# Substitutions in a minibinder against a Propionibacteriaceae metal-binding protein

Target, a metal-binding protein from Propionibacteriaceae: MLSYAVHEHHRCVPVDDYTRDFVDVPRFVEFCRACPQHDQTWACPEFDFDPRDVWARYSWIHLIAFSMDFDPDQRRTGWERDELTREVMDTFHREKKRALRTMIRLRNRVPGSQVLGAGSCELCRVCTRQQGRPCRLPQLLVHSMESMGADVEATSRELFDHPIEWSDGTSLPDSYVIVMGLVCNQPDLPPDAWGTPRHGVAARPSARAVKAQ

Starting minibinder, 69 residues: GDTFFDRFKRKMKRYVKRLKRLARKSKRKKKGKEFEKFLDDNFYQLLLLFFVYGHAAGKIIAKYLKAIQ

Backbone model:
């Protein structure tokens, strides 16, 4: 199991500014069509609406970057490639679910808001879209930032100083980042909207939580 | 058992297989061979990148697909 801390970084940006600088719907639709998950889930179907209309409904986006900052000892080279890739994907799968729960809690506390998630939906073994049936988990169904035309790589690099680090499966980068958004019509979030930093080994307090004790 | 990693890896293997077929059918033989080599050399990188940053991976693949047209 990998050892890491999760840090949450927040930026609030007017939607007009964000879309001008980071959203290009026609371009990113082409990239999404190149994804093996495209049109295989209810989260990323071939849409019957224009994603620009989603952005047009809101005045603010609250961007949250969940950075998984790996302990230095694990960033050494020499990992067996299948072993490291499995550990990273299991970690990302777990942390994506936790991040989504955080975002849904925010949505439930901010009237009229919408969550934009990260990457593909992996909540079910086989999505019911492949079977022509309704989503099993409609309360967790979100569309991704990417599927709405957002340049998540540029967002992470320019707004959070977290460029995407490339790995060949034999070493860990300094960090991996999950970026999600809450589009809404208010610039302020409820108090205590953000989680505490977490250490990746379960049952231990995060670095921030340890200091608060 | 059959883990999330195992299922996603199989999906990626099938996807890469389809891309390699396109590369081999290309009249742009040099570019097709470059694409196949890229896919072989970077399978695990693409696996991770598609899972976490799917459209960024899609941008890379789309560039190669245009080059072999």
């Amino acid at each position: 199991m990998l050892s890491y801390a999760v840090h949450e970084h927040h930026r609030c940006v007017p939607v007009d500014d964000y879309t001008r600088d980071f959203v290009d719907v026609p371009r990113f639709v082409e990239f999404c069509r190149a994804c093996p998950q495209h049109d295989q889930t209810w989260a990323c179907p071939e849409f019957d609406f224009d994603p620009r209309d989603v952005w047009a409904r809101y005045s603010w986006i609250h961007l949250i970057a969940f950075s998984m900052d790996f302990d230095p000892d694990q960033r050494r080279t020499g990992w067996e490639r299948d072993e490291l890739t499995r550990e990273v994907m299991d970690t990302f799968h777990r942390e994506k679910k936790r991040a989504l729960r955080t975002m849904i809690r925010l949505r439930n506390r901010v009237p009229g808001s919408q969550v934009l998630g990260a990457g593909s939906c992996e909540l079910c073994r086989v999505c019911t879209r492949q079977q022509g049936r309704p989503c099993r988990l409609p309360q967790l169904l979100v569309h991704s930032m990417e599927s709405m035309g957002a340049d998540v790589e540029a967002t992470s690099r320019e707004l959070f100083d977290h460029p995407i680090e490339w790995s060949d499966g034999t070493s860990l980068p300094d960090s991996y980042v999950i970026v999600m958004g809450l589009v809404c019509n208010q610039p302020d979030l409820p108090p205590d909207a953000w989680g505490t930093p977490r250490h990746g080994v379960a049952a231990r307090p995060s670095a921030r939580a340890v200091k608060a004790q | 058992g059959d883990t999330f990693f195992d299922r996603f890896k199989r999906k990626m293997k099938r996807y890469v297989k389809r891309l390699k077929r396109l590369a081999r059918k290309s009249k742009r033989k040099k570019k097709g061979k470059e694409f196949e080599k890229f896919l072989d050399d970077n399978f695990y990188q693409l696996l991770l990148l598609f899972f976490v940053y799917g459209h960024a991976a899609g941008k890379i693949i789309a560039k190669y697909l245009k080059a072999i047209q």

The site included a hydrophobic stretch of target helix around Val88, Met89 and Phe92, with Asp82 and Arg86 nearby, against which binder helices 1 and 2 lay. These helices also reached target Pro36, while binder helix 3 met target Phe31, Glu146 and Val152. Target Trp166, in a loop, touched helices 2 and 3.

All structures and binding outcomes described here were computed, not measured. Each mutant was compared with its parent, the best design up to that point, and every substitution was made in the binder.

## 1. Asn42 to Tyr

Asn42, in helix 2, made no consistent contact with the target. Tyrosine was predicted to be tolerated, and the parent was kept. The ring found no stable partner either, which probably explains the lack of effect.

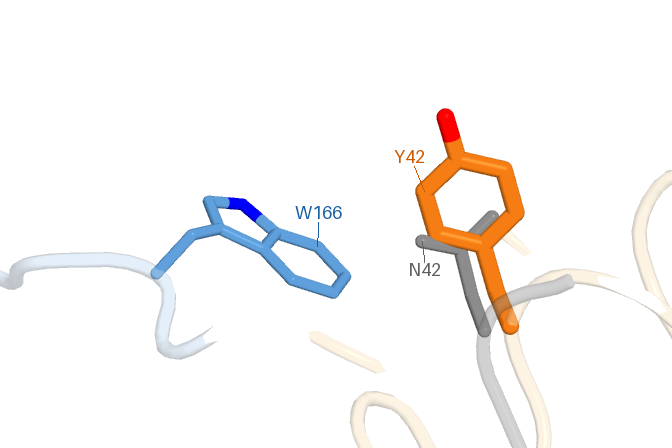
Asn42 to Tyr, with the old side chain in gray, the new one in orange and target Trp166 in blue. These views use one predicted model apiece and draw its polar contacts as dashes; the text counts only contacts that most of the models share.

## 2. His55 to Gln

His55, in helix 3, rested against target Glu146 and Val152. The substitution was predicted to be advantageous, and this mutant became the parent. Gln55 touched target Phe28, Phe31 and Glu146 and hydrogen-bonded to the backbone of Ala150 and Val152. A flexible amide may reach these backbone groups more readily than a rigid ring, outweighing the packing lost at binder Phe4, Tyr44 and Leu47.

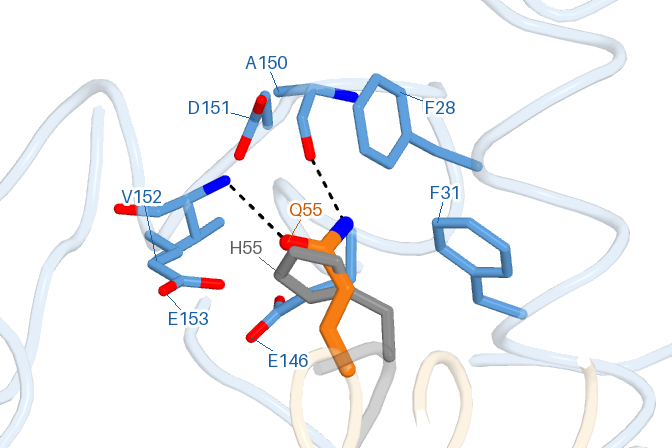
His55 to Gln, with target Phe28, Phe31, Glu146, Ala150 and Val152.

## 3. Ala56 to Glu

Ala56, in helix 3, only grazed target Glu153 and Ile164. Glutamate was predicted to be neutral and was not retained. It lay against target Glu153 and Trp166 but approached the negative charge of Asp151, so repulsion may have offset the added packing.

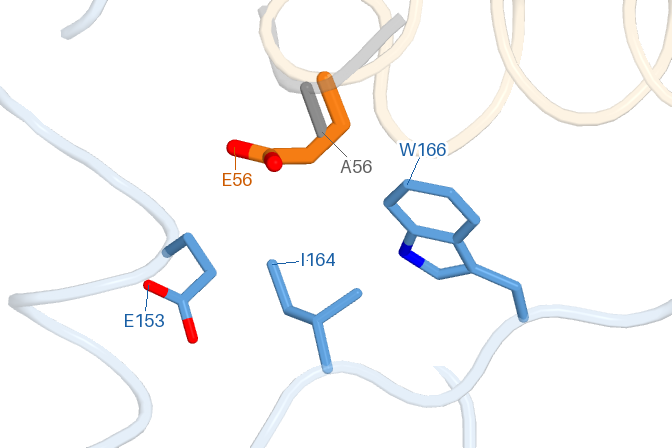
Ala56 to Glu, with target Glu153, Ile164 and Trp166.

## 4. Phe5 to Glu

In helix 1, Phe5 covered target Asp82, Thr85, Arg86 and Met89. The predictions indicated that glutamate was tolerated, leaving the parent unchanged. Glu5 touched target Met89 and the like-charged Asp90. These contacts do not explain why losing the ring cost so little.

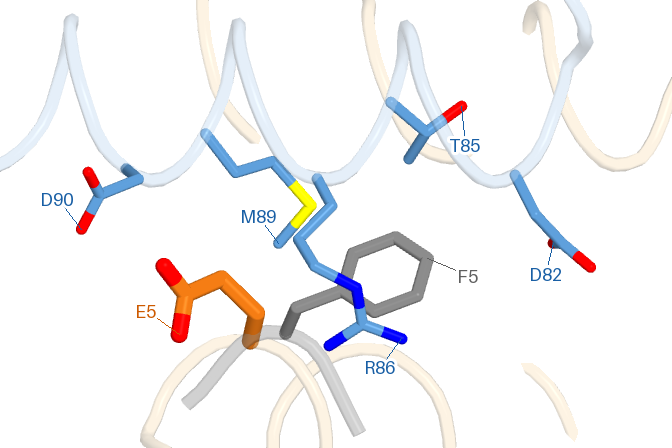
Phe5 to Glu, with target Asp82, Thr85, Arg86, Met89 and Asp90.

## 5. Lys9 to His

Lys9, in helix 1, formed a salt bridge with target Asp82. Histidine made no appreciable difference to predicted binding, and lysine stayed. His9 had no lasting target contact. The bridge probably contributed little, as is common for ion pairs that compete with water.

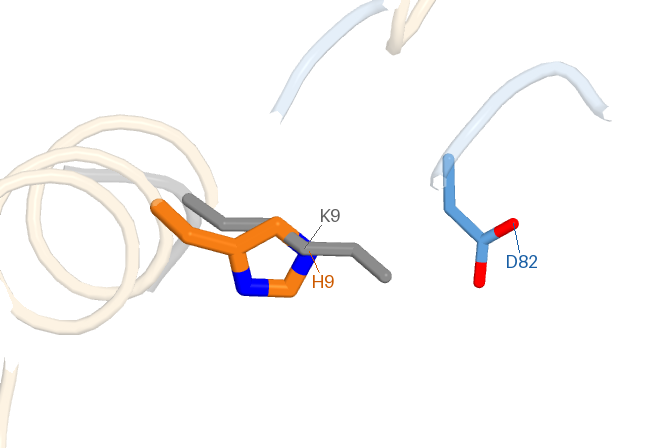
Lys9 to His, with target Asp82.

## 6. Gln45 to Phe

Gln45, in helix 2, leaned on target Trp166. Phenylalanine was predicted to be tolerated but was not carried forward. It contacted target Trp166 and Asp168, suggesting that more nonpolar surface offered little beside this partly acidic loop.

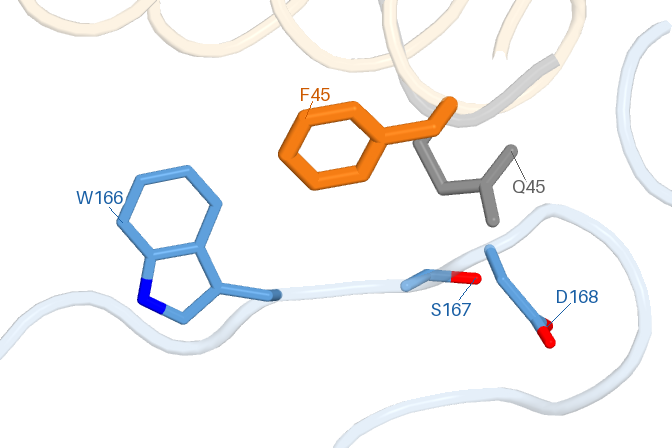
Gln45 to Phe, with target Trp166, Ser167 and Asp168.

## 7. Leu49 to Gly

Leu49, in helix 2, also lay against target Trp166. Removing its side chain was predicted to be advantageous, and Gly49 entered the parent. Glycine itself scarcely reached the tryptophan, but binder Ala56 and Ala57 now met it. The leucine may have kept the large indole ring from settling against helix 3.

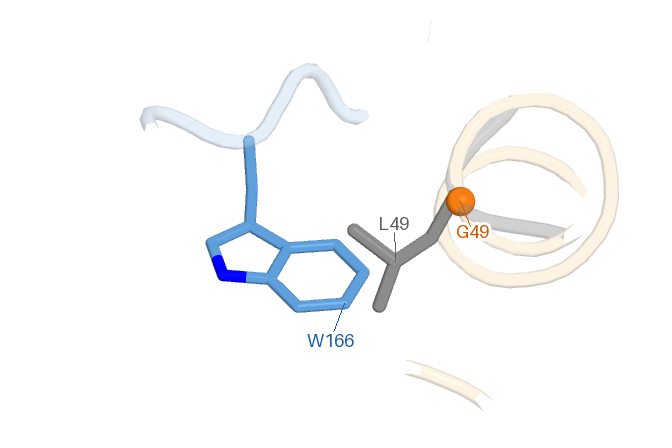
Leu49 to Gly, with target Trp166.

## 8. Gln45 to Leu

In the Gly49 parent, Gln45 still touched target Trp166. The predicted effect of leucine was neutral, so glutamine remained. Like phenylalanine, leucine contacted target Trp166 and Asp168. The position appeared indifferent to the choice among amide, aromatic and aliphatic side chains.

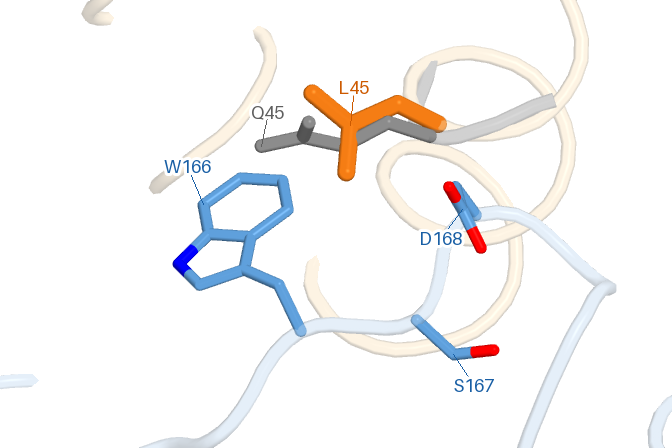
Gln45 to Leu, with target Trp166, Ser167 and Asp168.

## 9. Arg7 to Lys

Arg7, in helix 1, lay against target Arg125 despite their shared positive charge. Lysine was predicted to be tolerated, and the parent stood. Lys7 lost the direct packing but stayed near that arginine, presumably leaving the electrostatics much the same.

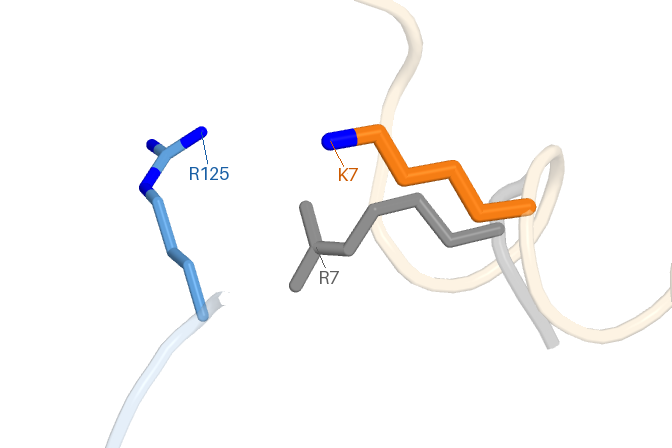
Arg7 to Lys, with target Arg125.

## 10. Gln55 to Val

Gln55 contacted target Phe28, Phe31 and Glu146 and bonded to the backbone of Ala150 and Val152. Valine was predicted to be severely damaging and was discarded. It kept the packing partners and added target Cys32, but its short, nonpolar side chain could not make the hydrogen bonds, a likely cause of the decline. Binder Tyr53 also lost its bond to the backbone of target Val177, and binder Gln45 and Ile60 parted from target Trp166.

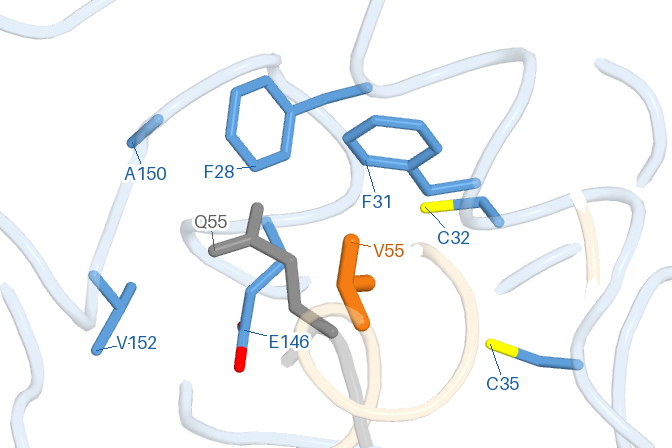
Gln55 to Val, with target Phe28, Phe31, Cys32, Glu146, Ala150 and Val152.

## 11. Phe4 to Leu

Phe4, at the start of helix 1, touched target Met89 and Glu122. Leucine, predicted to be advantageous, joined Gly49 and Gln55 in the parent. It kept target Met89 and exchanged Glu122 for His93. The smaller aliphatic side chain may fit this face of the target helix better, although the contacts give no firm reason.

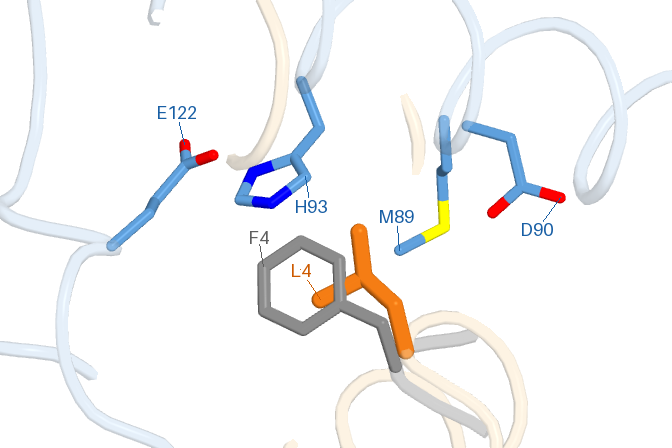
Phe4 to Leu, with target Met89, Asp90, His93 and Glu122.

## 12. Leu47 to Trp

Leu47, in helix 2, made only marginal contact with target Thr85 and Met89. Tryptophan was predicted to be tolerated and was not adopted. It engaged both residues more fully, but binder Phe5 lost target Met89, so one contact may simply have replaced another.

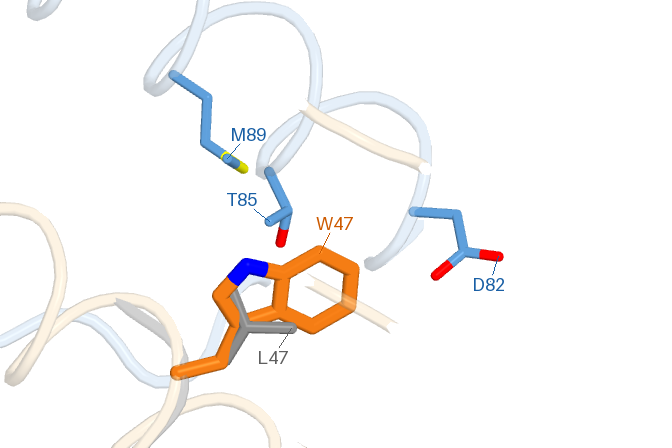
Leu47 to Trp, with target Asp82, Thr85 and Met89.

## 13. Gln55 to Leu

In this parent, Gln55 touched target Phe28 and Glu146 and retained its bonds to the Ala150 and Val152 backbone. The substitution was predicted to be damaging, and glutamine was kept. Leu55 sat among target Phe31, Cys32, Cys35 and Glu146, while binder Ile60 lost target Trp166. As with valine, hydrophobic contact apparently could not replace the amide's hydrogen bonds.

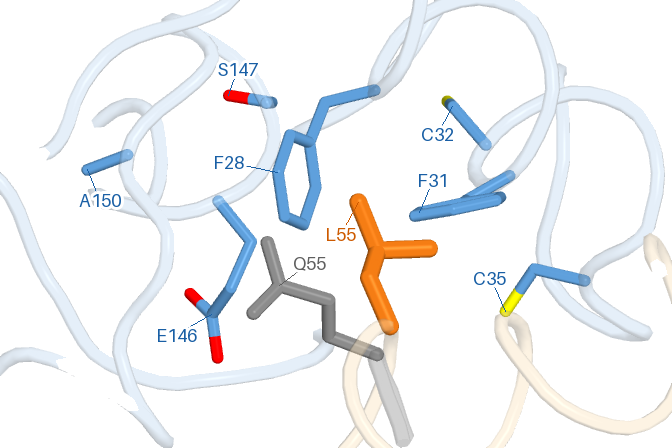
Gln55 to Leu, with target Phe28, Phe31, Cys32, Cys35, Glu146 and Ala150.

## 14. Val52 to Leu

Val52, at the end of helix 2, rested on target Phe92 and Tyr176. With leucine predicted to be neutral, the parent was unchanged. Leu52 kept both aromatic partners and reached target Val88. This hydrophobic patch seemed to have room for an extra carbon without rewarding it.

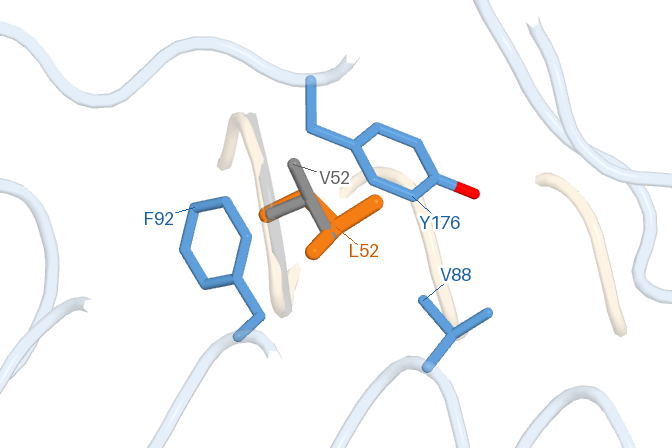
Val52 to Leu, with target Val88, Phe92 and Tyr176.

## 15. Lys59 to Trp

Lys59, in helix 3, lay on target Phe31, close to the like-charged Arg27. Tryptophan was predicted to be damaging and was not retained. It kept the Phe31 contact and removed the charge opposition, but binder Gln55 lost target Phe28 and its bond to the Ala150 backbone. The bulky ring may have disturbed the glutamine one helical turn away.

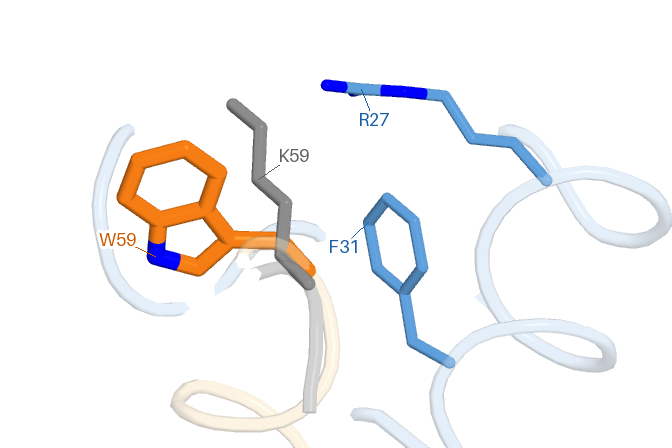
Lys59 to Trp, with target Arg27 and Phe31.

## 16. Phe8 to Trp

Phe8, in helix 1, contacted target Met89. The larger ring was predicted to be tolerated, and phenylalanine stayed. Trp8 preserved that contact and extended to target Gln37, a polar neighbor that probably offered little hydrophobic gain.

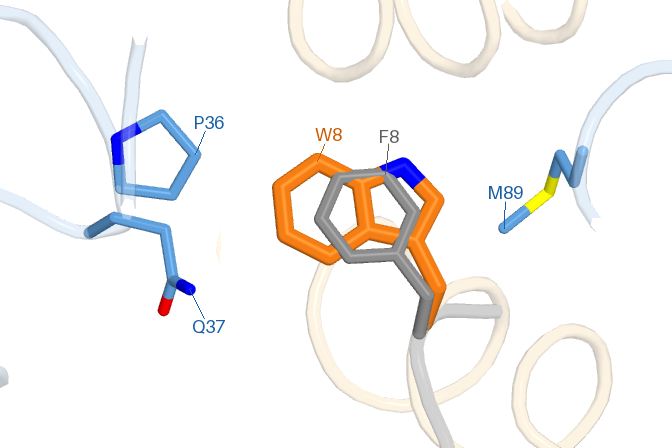
Phe8 to Trp, with target Pro36, Gln37 and Met89.

## 17. Arg7 to Tyr

Arg7 still sat against target Arg125. Predictions placed the tyrosine mutant level with the parent, which was kept. Tyr7 left that arginine and only brushed target Gln130. Together with the lysine mutant, this suggested that the pairing of positive charges carried little net cost.

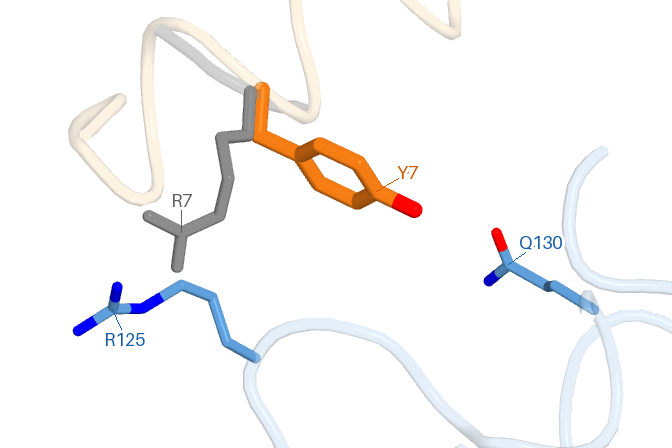
Arg7 to Tyr, with target Arg125 and Gln130.

## 18. Phe50 to Gln

Phe50, in helix 2, covered target Cys35 and Pro36. Glutamine was predicted to be damaging, so the parent was retained. Gln50 touched only the proline, and binder Lys11 lost its own contact with that residue. A polar amide is probably a poorer cover than an aromatic ring for this nonpolar stretch of loop.

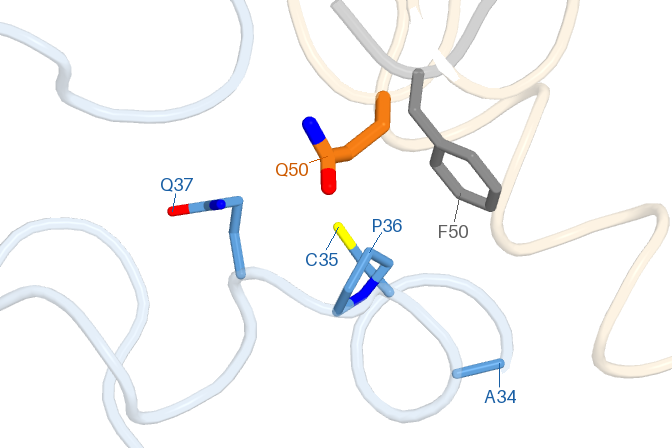
Phe50 to Gln, with target Ala34, Cys35, Pro36 and Gln37.

## The final design and the preferences of the site

The best design combined Phe4 to Leu, Leu49 to Gly and His55 to Gln: GDTLFDRFKRKMKRYVKRLKRLARKSKRKKKGKEFEKFLDDNFYQLLLGFFVYGQAAGKIIAKYLKAIQ

Together, these substitutions were predicted to be strongly advantageous over the starting design, and the interface was modelled with confidence.

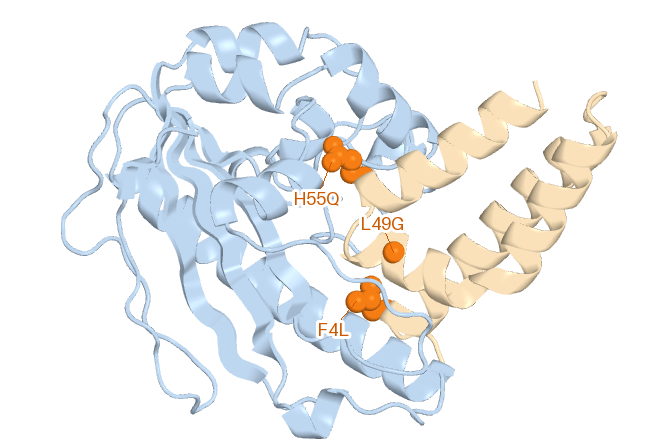
The final complex, with the target in pale blue, the binder in pale orange and the side chains that differ from the start as orange spheres.

The predictions favored glutamine at binder position 55, bonded to the backbone of target Ala150 and Val152, and an aromatic ring at 50, over target Cys35 and Pro36. They preferred leucine to phenylalanine at 4, beside target Met89 and His93, and glycine to leucine at 49, apparently making room for target Trp166.

Binder Phe8, Leu48, Phe51 and Val52 covered the target's hydrophobic helix, while binder Lys11, Tyr15, Tyr44 and Tyr53 supplied hydrogen bonds. Of these positions, only 8 and 52 were varied, and both accepted a larger hydrophobic residue. Added bulk at 42 or 47, hydrophobic residues at 45 and charge changes at 5, 7, 9 or 56 brought no predicted gain.

The predictions disfavored aliphatic residues at 55, a polar amide at 50 and tryptophan at 59. Overall, they favored hydrogen bonds to the target backbone and nonpolar side chains sized to fit, rather than extra contact alone.